# Fitting a helical minibinder to a Lysinibacillus NERD domain-containing protein

The surface in question, on a NERD domain-containing protein from Lysinibacillus, consisted of two loops and the helix ends beside them. It mixed aliphatic and aromatic side chains with polar groups and several acidic residues. The binder was a 65-residue chain with an N-terminal loop and two helices. All structures and binding effects described here came from computational prediction, not from measurement.

Target sequence: MFVKQREKSFKQLVLEALDRRLPKNHTRYEYFQEMLRRVRAGYAGEQHVDKVWQEINLQQPYVLLHDVEFQSMYQMDTLFLTQNFVLVIEIKNMVGRVEYMKEKHQFIRIHADGKVEGFRNPFDQVKRHARFLSKFLNERGYVMPIKYLVVAANPNMVMSSSLCSQPILHVSGLGERIERLLKQHQTIYIDKEELSELCTYMLQHHEPSQWNFTISRNELRKGALCSHCSFAYVVSYTYGRWRCTHCHKVDEQAFWHALQDYRLLIGEQISKAEFCVFFNMSSERAAYYLLKKLKFKAVGQNKNRKYIIRAK

Starting binder: GSSGGDSLEALRQAAMLAIRVFGEHPYRLIQIIDSSDPNDEEIIEALRKIARVARTLLRVLEAMR

In silico complex, binder last:
């Protein structure tokens, strides 16, 4: 058994860094805030569904791949691999009454206030993913059934009768549905070794899409930011400690988190001079000491020397 | 679909893939090996693909007996 755990996407990490670093008067501040709200809601729904797997009694070999993406274009919320089938799961976390007009490939959501909103058809999306996986598997000589399912993570997503015949259910029914699929599909198409090899191959081909958020370093707040003050105030390096200029608490983690913000928003390599600018430090000697203490790998020599910021 | 429908579809796909990879190319794979670097990962993966398809065909056929 192998589980690829769900982690925050690059996009979510960047949006969370922008929440800390983009001034509130920036012209696109509200744009990024709305995007962050939607991404966080999606992630929360996905985490909620993920917990169901802890409750399922699986007595056979399997692989779970949460948040896997192929060719930077086919992102899948969950893949469940067995010796008997592959299951593609699309997770939706929304509220309101959902209706499906099959001939028009249209999903709509009717909000509590009566507003009507169209949205992307999750059945077309998951079918597209299944077709891709069939080709992807066949390219390596794997032939096995590919099944798909849409899971509603929010109990307040009310499904109209137009959805009765569709492969969609609330998360509360997922465990029983998985158990039923396993009972109904017992033919072995691949052995345990082939399942393990397929898992390794899929992980090697996990290729997250890039995201161009188009914010320059000059638009970002500088410095280590105090988590105790909701990132409103700078944490300064004085007397060998990182201390907030407002609440006066020591926050040594603010320095590390600021380097992660730099890595996400600006670049994976940082020079001593760039460090000084970003942290508002006048002493390159102090910057060198701090960078050396982190033990990052260095590349280049002399004035071209940069340090590779380690991901967390 | 149903378990019976899944097995028949998989058998058809596996047979078609075997014909394409193994039946169309047996002498060509030998010619490629003879003319190519024996450490070529592409050739090794082609042979692994043939083996996987053959194993799947046998499993499905035996399950239907």
């Amino acid at each position: 058994m192998f589980v690829k755990q769900r982690e925050k996407s690059f996009k979510q990490l960047v949006l969370e860094a922008l929440d800390r670093r983009l001034p509130k008067n920036h012209t696109r501040y509200e744009y990024f805030q709305e995007m962050l709200r939607r991404v966080r809601a999606g992630y929360a729904g996905e985490q909620h569904v993920d917990k169901v797997w802890q409750e399922i009694n699986l007595q056979q070999p399997y692989v779970l791949l949460h948040d896997v993406e192929f060719q930077s274009m086919y992102q899948m919320d969950t893949l469940f691999l067995t010796q008997n089938f592959v299951l593609v799961i699309e997770i939706k976390n929304m509220v309101g009454r959902v209706e499906y007009m099959k001939e028009k490939h249209q999903f709509i959501r009717i909000h509590a206030d009566g507003k009507v909103e169209g949205f992307r058809n999750p059945f077309d999306q998951v079918k597209r993913h299944a077709r891709f996986l069939s080709k992807f598997l066949n390219e390596r000589g794997y032939v096995m059934p590919i099944k798909y399912l849409v899971v509603a993570a929010n109990p307040n997503m009310v499904m109209s009768s137009s959805l009765c015949s569709q492969p969609i259910l609330h998360v509360s029914g997922l465990g029983e549905r998985i158990e039923r699929l396993l009972k109904q599909h017992q033919t072995i198409y691949i052995d345990k070794e082939e399942l393990s090899e397929l898992c390794t191959y899929m992980l090697q081909h996990h290729e997250p899409s890039q995201w161009n958020f188009t914010i320059s370093r000059n638009e970002l707040r500088k410095g280590a930011l105090c988590s105790h003050c909701s990132f409103a105030y700078v944490v300064s390096y004085t007397y060998g400690r990182w201390r907030c200029t407002h609440c006066h608490k020591v926050d040594e983690q603010a320095f590390w988190h600021a380097l992660q913000d730099y890595r996400l928003l600006i670049g994976e390599q940082i020079s001593k001079a760039e460090f000084c600018v970003f942290f508002n430090m006048s002493s390159e000697r102090a910057a060198y000491y701090l960078l050396k203490k982190l033990k990052f790998k260095a590349v280049g020599q002399n004035k071209n020397r940069k340090y590779i910021i380690r991901a967390k | 679909g149903s378990s019976g429908g899944d097995s028949l579809e998989a058998l058809r796909q596996a047979a078609m893939l075997a014909i394409r990879v193994f039946g169309e190319h047996p002498y060509r794979l030998i010619q490629i090996i003879d003319s190519s670097d024996p450490n070529d990962e592409e050739i090794i993966e082609a042979l692994r693909k043939i083996a996987r398809v053959a194993r799947t065909l046998l499993r499905v056929l035996e399950a239907m007996r």

## The binder's two helices

The first mutant, D6E+Q13I+E45M+R52F, was predicted to have lower affinity than the starting design. It lengthened an acidic side chain in the loop and made three polar helix positions hydrophobic. Neither design could be placed reliably on the target, so no contact explained the difference.

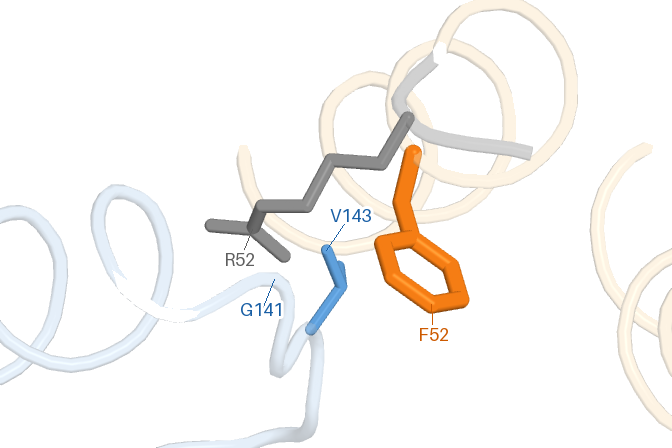
Overlay of R52F near target Gly141 and Val143, with the old side chain gray, the new one orange and target residues blue. Each close-up shows one of several predicted models, with close polar atoms joined by dashes; the discussion ignores those that don't recur across predictions.

For the R59K mutant, predicted binding deteriorated. Lysine kept the positive charge on helix 2 but gave up arginine's broad, hydrogen-bonding guanidinium group. With the docking still uncertain, the loss could not be traced to a partner.

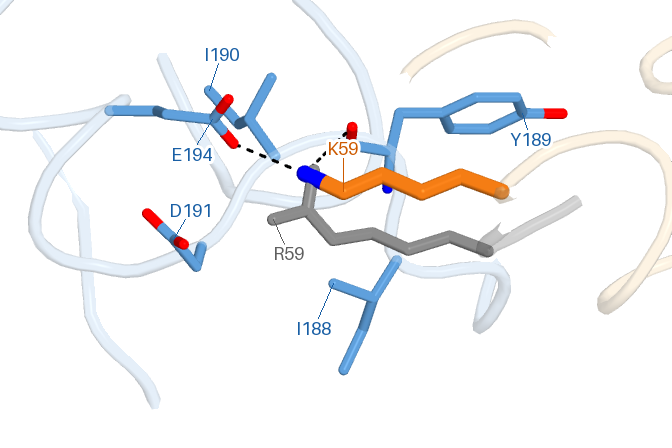
R59K beside target Ile188, Tyr189, Ile190, Asp191 and Glu194.

With S7Q+R52V+R55N, computed binding moved downward. This mutant enlarged a loop residue and removed two positive charges from helix 2, but again gave no trustworthy arrangement to interpret. The starting design stayed in place.

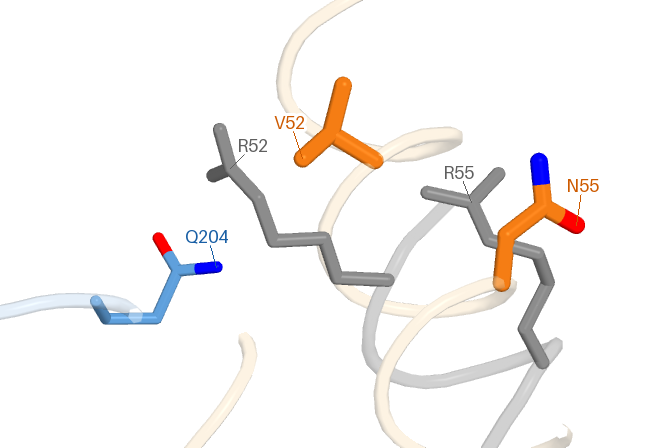
Overlay of R52V and R55N, with target Gln204.

A14D was predicted to be a large improvement, and it became the best design so far. The binder now took up a defined position, in which Asp14 on helix 1 lay against target Tyr189 and hydrogen-bonded to it. Alanine's methyl group cannot make such a bond, so the short carboxylate plausibly helped fix the binder's orientation.

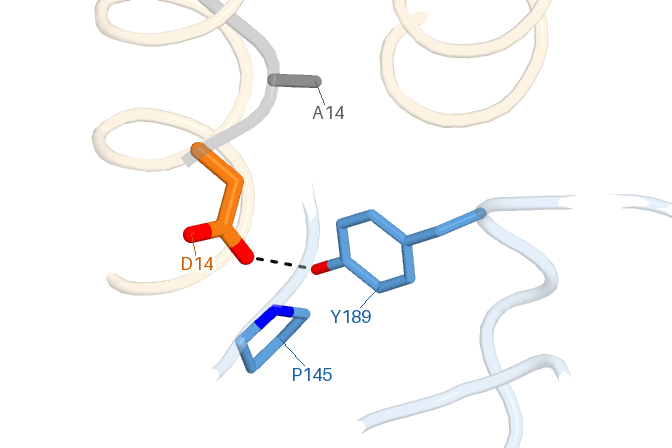
Overlay of A14D near target Pro145 and Tyr189.

## Helix 2 and the target's acidic patch

In the G5L+R28Q+R52M+R59A mutant, modelled binding was far weaker than in the best design so far, and the docking became uncertain. Binder Gly5 and Arg28 had only grazed the target. Arg52, however, had formed a salt bridge with target Glu197 and hydrogen-bonded to Tyr142 and the Arg140 backbone, while binder Arg59 had paired with target Asp191 and Glu194. Methionine and alanine cannot replace those charge pairs, a likely cause that this combination did not isolate.

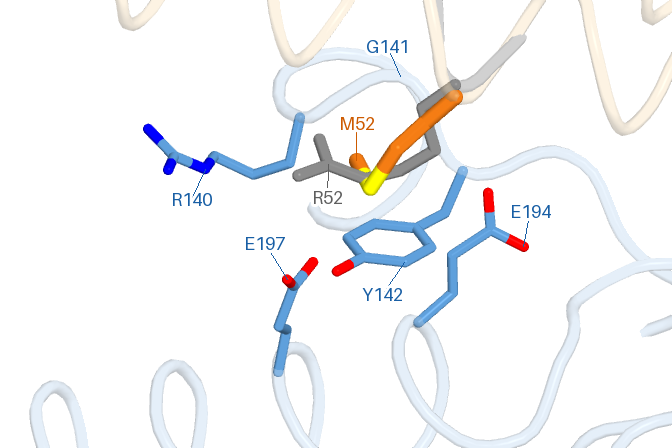
Overlay of R52M among target Arg140, Gly141, Tyr142, Glu194 and Glu197.

When the binder carried L11M+K49Y+R52H+R55L, its predicted affinity fell sharply, leaving no dependable placement. Binder Leu11 had rested on target Thr187, and binder Lys49 had sat against the similarly charged target Arg140. Removing that repulsion might have helped, but the mutant also lost Arg52 and Arg55, the partners of target Glu197 and Glu194. A shorter, mostly neutral histidine and a nonpolar leucine probably suited that patch poorly.

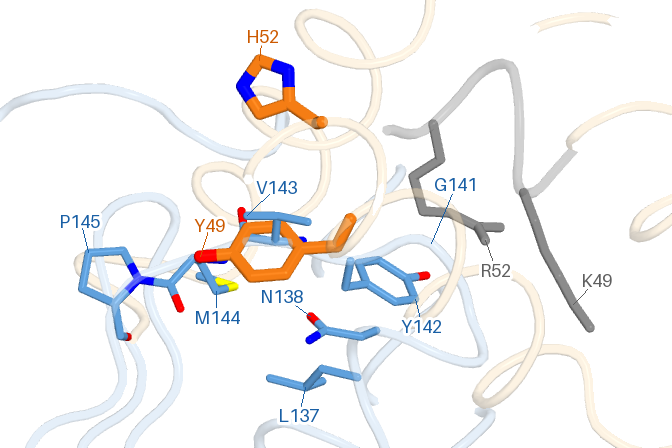
Overlay of R52H and K49Y, with target Leu137, Asn138 and Gly141 through Pro145.

## The binder's N-terminal loop and helix 1

For D6N+D14E+R52K, predicted binding deteriorated greatly, and the binder had no settled position. Each swap was chemically modest, but each altered a hydrogen-bonding residue. Binder Asp6 had engaged target Gln184, His185 and Thr187, Asp14 had held target Tyr189, and Arg52 had linked the target's Arg140 backbone, Tyr142 and Glu197. Reach and geometry may have mattered as well as charge, though no single mutation could be blamed.

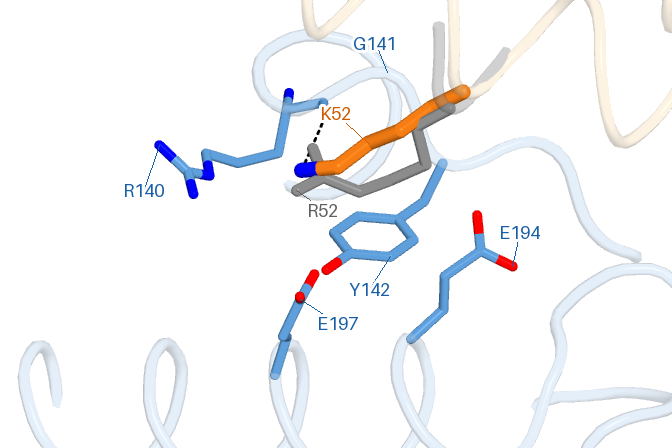
R52K among target Arg140, Gly141, Tyr142, Glu194 and Glu197.

D6E alone moved computed binding in neither direction to any real extent, and it was not kept. The longer Glu6 still lay against target His185 and hydrogen-bonded to Thr187, including its backbone. Its hydrogen bonds to target Gln184 and His185 disappeared, but the backbone of binder Gly4 picked up His185. The loop apparently adjusted to either acid.

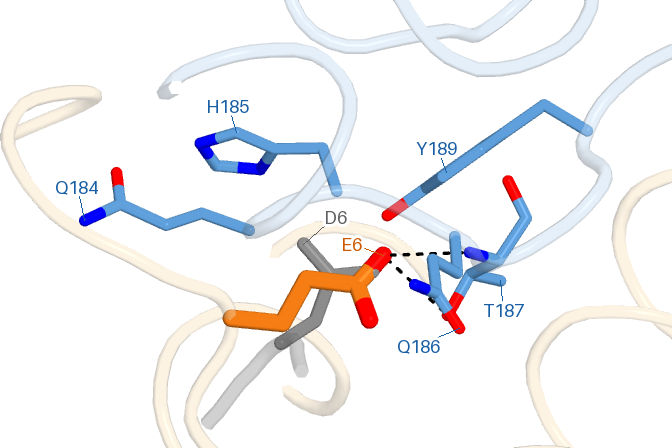
D6E beside target Gln184 through Thr187 and Tyr189.

L11R+D14R+L17V+A18Y was predicted to be a major setback, with no reliable docking. All four positions lay on the contact face of helix 1: Leu11 against target Thr187, Asp14 against target Tyr189, and Leu17 and Ala18 against target Val143. Two long cations and a bulky ring may have crowded that face, besides removing the useful aspartate.

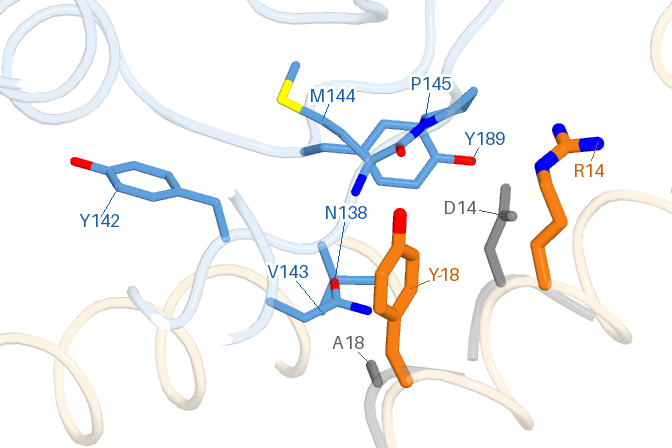
Overlay of D14R and A18Y, with target Asn138, Tyr142 through Pro145 and Tyr189.

In the A18I mutant, modelled binding was far weaker than in the best design so far, and the placement was again unclear. Binder Ala18 had reached target Val143 with only a methyl side chain. The simplest inference was that this spot had no room for branched isoleucine, which also fitted the preceding result with tyrosine.

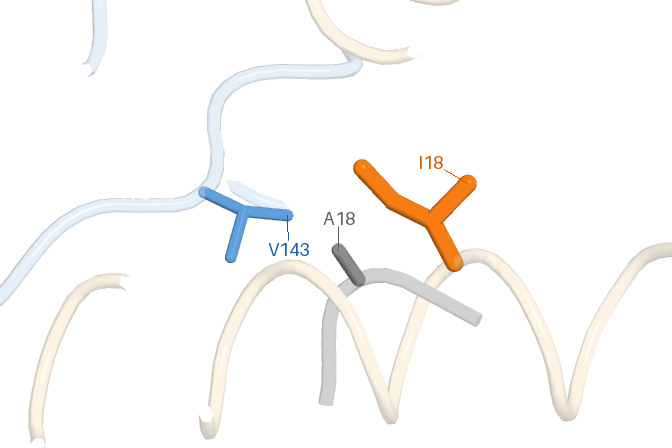
Overlay of A18I beside target Val143.

## Along helix 2, from target Arg140 to Asp191

With D6E+Y27R+I32L+K49F in the binder, predicted affinity rose, and all four mutations were carried forward. Phe49 spread over target Glu139, Arg140 and Gly141, replacing a lysine that had put positive charge beside Arg140. Binder Glu6 kept the loop attached at target Thr187, while binder positions 27 and 32 had no lasting target contact before or after. Binder His25 lost its hold on target Asn138 and Glu139. Since D6E alone had been neutral, relief of repulsion at position 49 was an attractive explanation, but K49F was never tested alone.

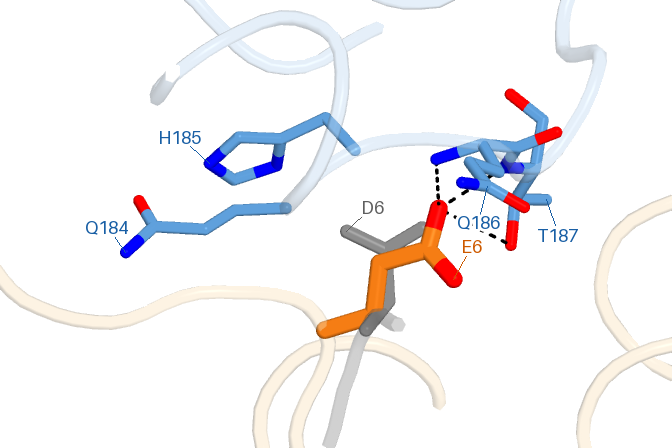
D6E beside target Gln184, His185, Gln186 and Thr187.

For the I50V mutant, predicted binding deteriorated sharply. Neither side chain at this helix 2 position touched the target consistently, so the contacts did not explain the result. Shortening it might have disturbed the binder's own packing.

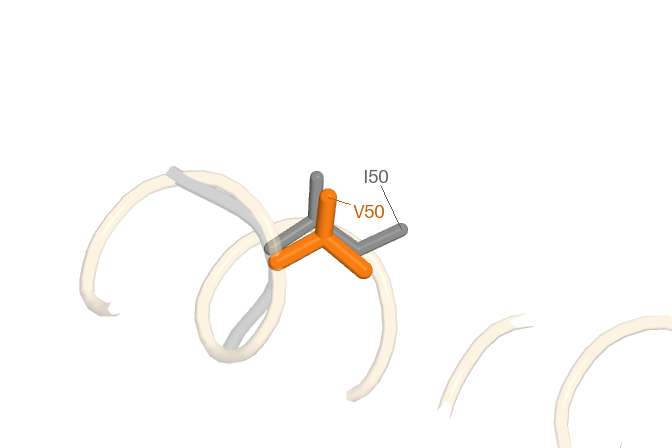
I50V, with no target residue near enough to draw.

R59K, now made on the best design so far, sent computed binding steeply downward and left the docking unresolved. Arg59 had lain along target Ile188, Tyr189 and Ile190, hydrogen-bonded to the Tyr189 backbone, and formed salt bridges with Asp191 and Glu194. Lysine's compact ammonium group probably could not serve all those partners at once. As in the starting design, keeping the charge was not enough.

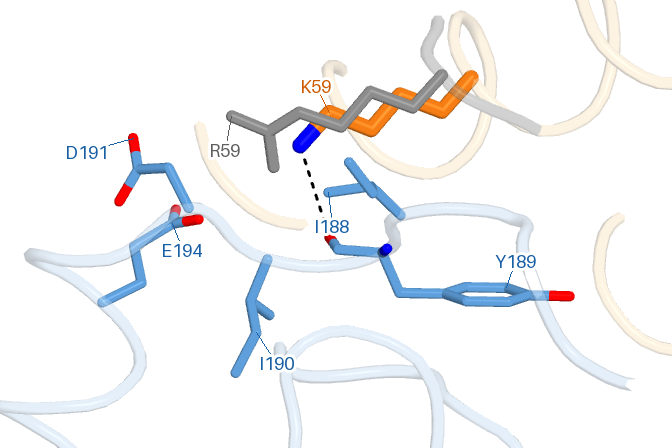
R59K beside target Ile188 through Asp191 and Glu194.

## Around target Asn138 and Tyr189

G1P+L17E+P26A was a predicted improvement and became the best design so far. Glu17 preserved leucine's contact with target Val143 and added a hydrogen bond to target Asn138, as suits a side chain with a nonpolar stem and a polar tip. Binder His25 regained target Asn138 and Glu139, and binder Val53 shifted from target Gly141 to Val143. Positions 1 and 26 stayed out of regular contact, but could have contributed through the binder's shape.

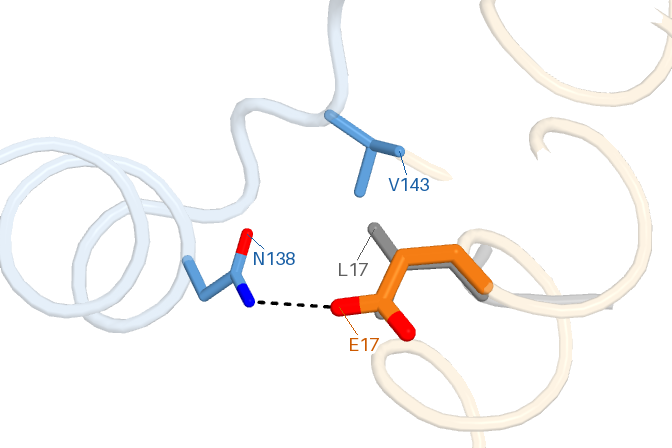
L17E beside target Asn138 and Val143.

In the H25D mutant, modelled binding was much weaker than in the best design so far. His25 on helix 1 had hydrogen-bonded to the backbone of target Asn138 and leaned on Glu139, whereas aspartate only brushed target Asn138 and Gly141. It was probably too short, unable to donate a side-chain hydrogen bond, and unwelcome near the acidic Glu139. New contacts from binder Arg52 to target Tyr142 and binder Val53 to target Gly141 did not compensate.

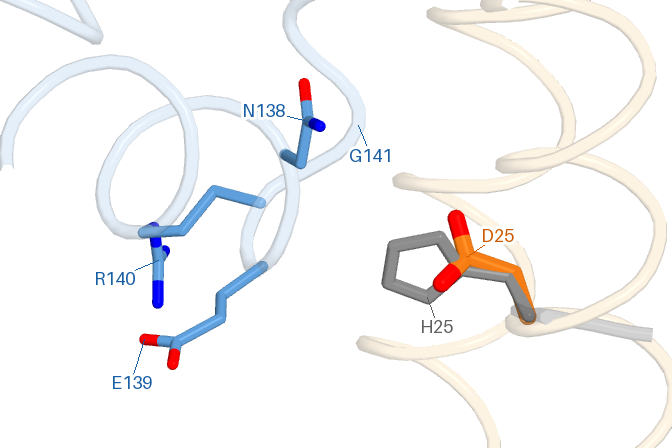
H25D beside target Asn138, Glu139, Arg140 and Gly141.

E6K+D14E+F49L was predicted to be a setback. Lys6 let go of the target's His185 to Thr187 stretch. Glu14 touched target Pro145 and Tyr189 but lacked aspartate's hydrogen bond, and Leu49 kept target Arg140 while losing Glu139. Binder Ala63 also left target Thr187, and binder Val53 moved from target Val143 to Gly141. Each mutated site gave something up, so the cost may have been shared.

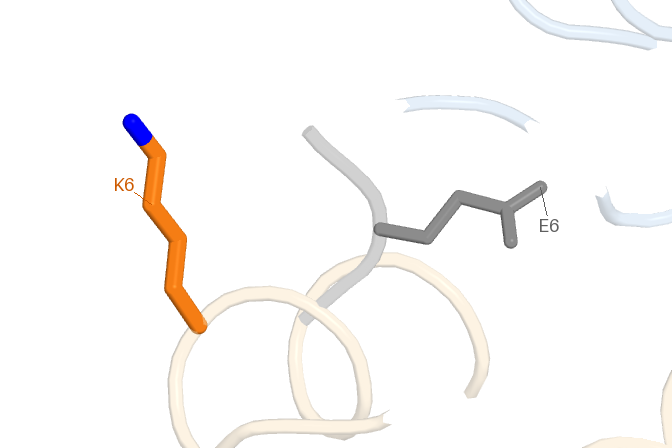
Overlay of E6K, with no target residue near enough to draw.

When the binder carried G5Q+R55F+R59Y, its predicted affinity fell a long way, and no credible placement remained. Gly5 had only skimmed target Gln184 and His185. Both arginines had paired with target Glu194, and Arg59 also with target Asp191. Uncharged aromatic rings cannot form salt bridges, which probably accounted for much of the loss.

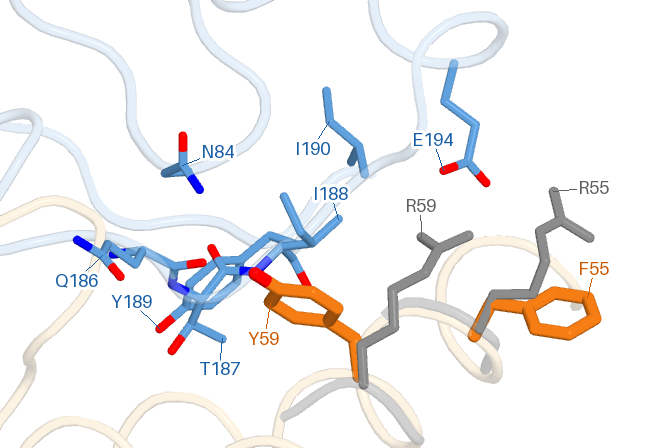
Overlay of R59Y and R55F, with target Asn84, Gln186 through Ile190 and Glu194.

## The interface as a whole

The best design overall carried G1P+D6E+A14D+L17E+P26A+Y27R+I32L+K49F. It was predicted to bind far better than the starting design, with a well-defined interface.

Final binder: PSSGGESLEALRQDAMEAIRVFGEHARRLIQLIDSSDPNDEEIIEALRFIARVARTLLRVLEAMR

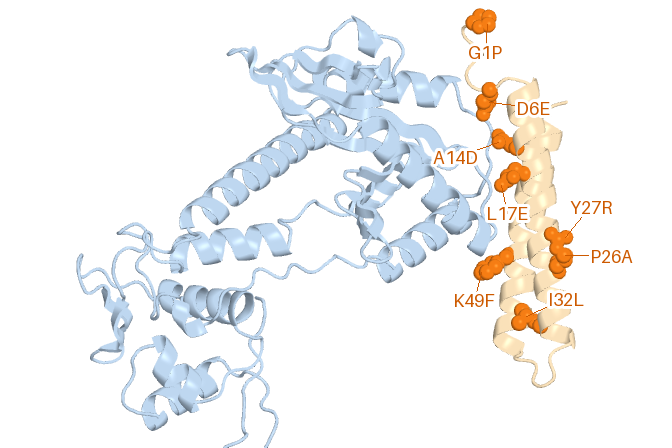
The final complex, with the target pale blue, the binder pale orange and side chains that differ from the start as orange spheres.

On helix 2, the predictions favored arginines at binder positions 52, 55 and 59, facing target Asp191, Glu194 and Glu197. The evidence was most direct at 59, where even lysine fared poorly. Phenylalanine at 49 appeared to suit target Arg140, although it arrived with other mutations. Binder Val53, Thr56 and Val60 covered target Val143 and Tyr189 but were never varied.

Elsewhere in the binder, the predictions favored a short aspartate at 14 for target Tyr189, a small alanine at 18 for target Val143, and histidine at 25 for the target's Asn138 backbone. Glutamate at 17 had support only in combination, and either acid served at 6. The changes they disfavored were stripping the interface arginines from helix 2, adding bulk at 18, placing aspartate at 25, and trimming Ile50, which mattered despite having no regular contact with the target.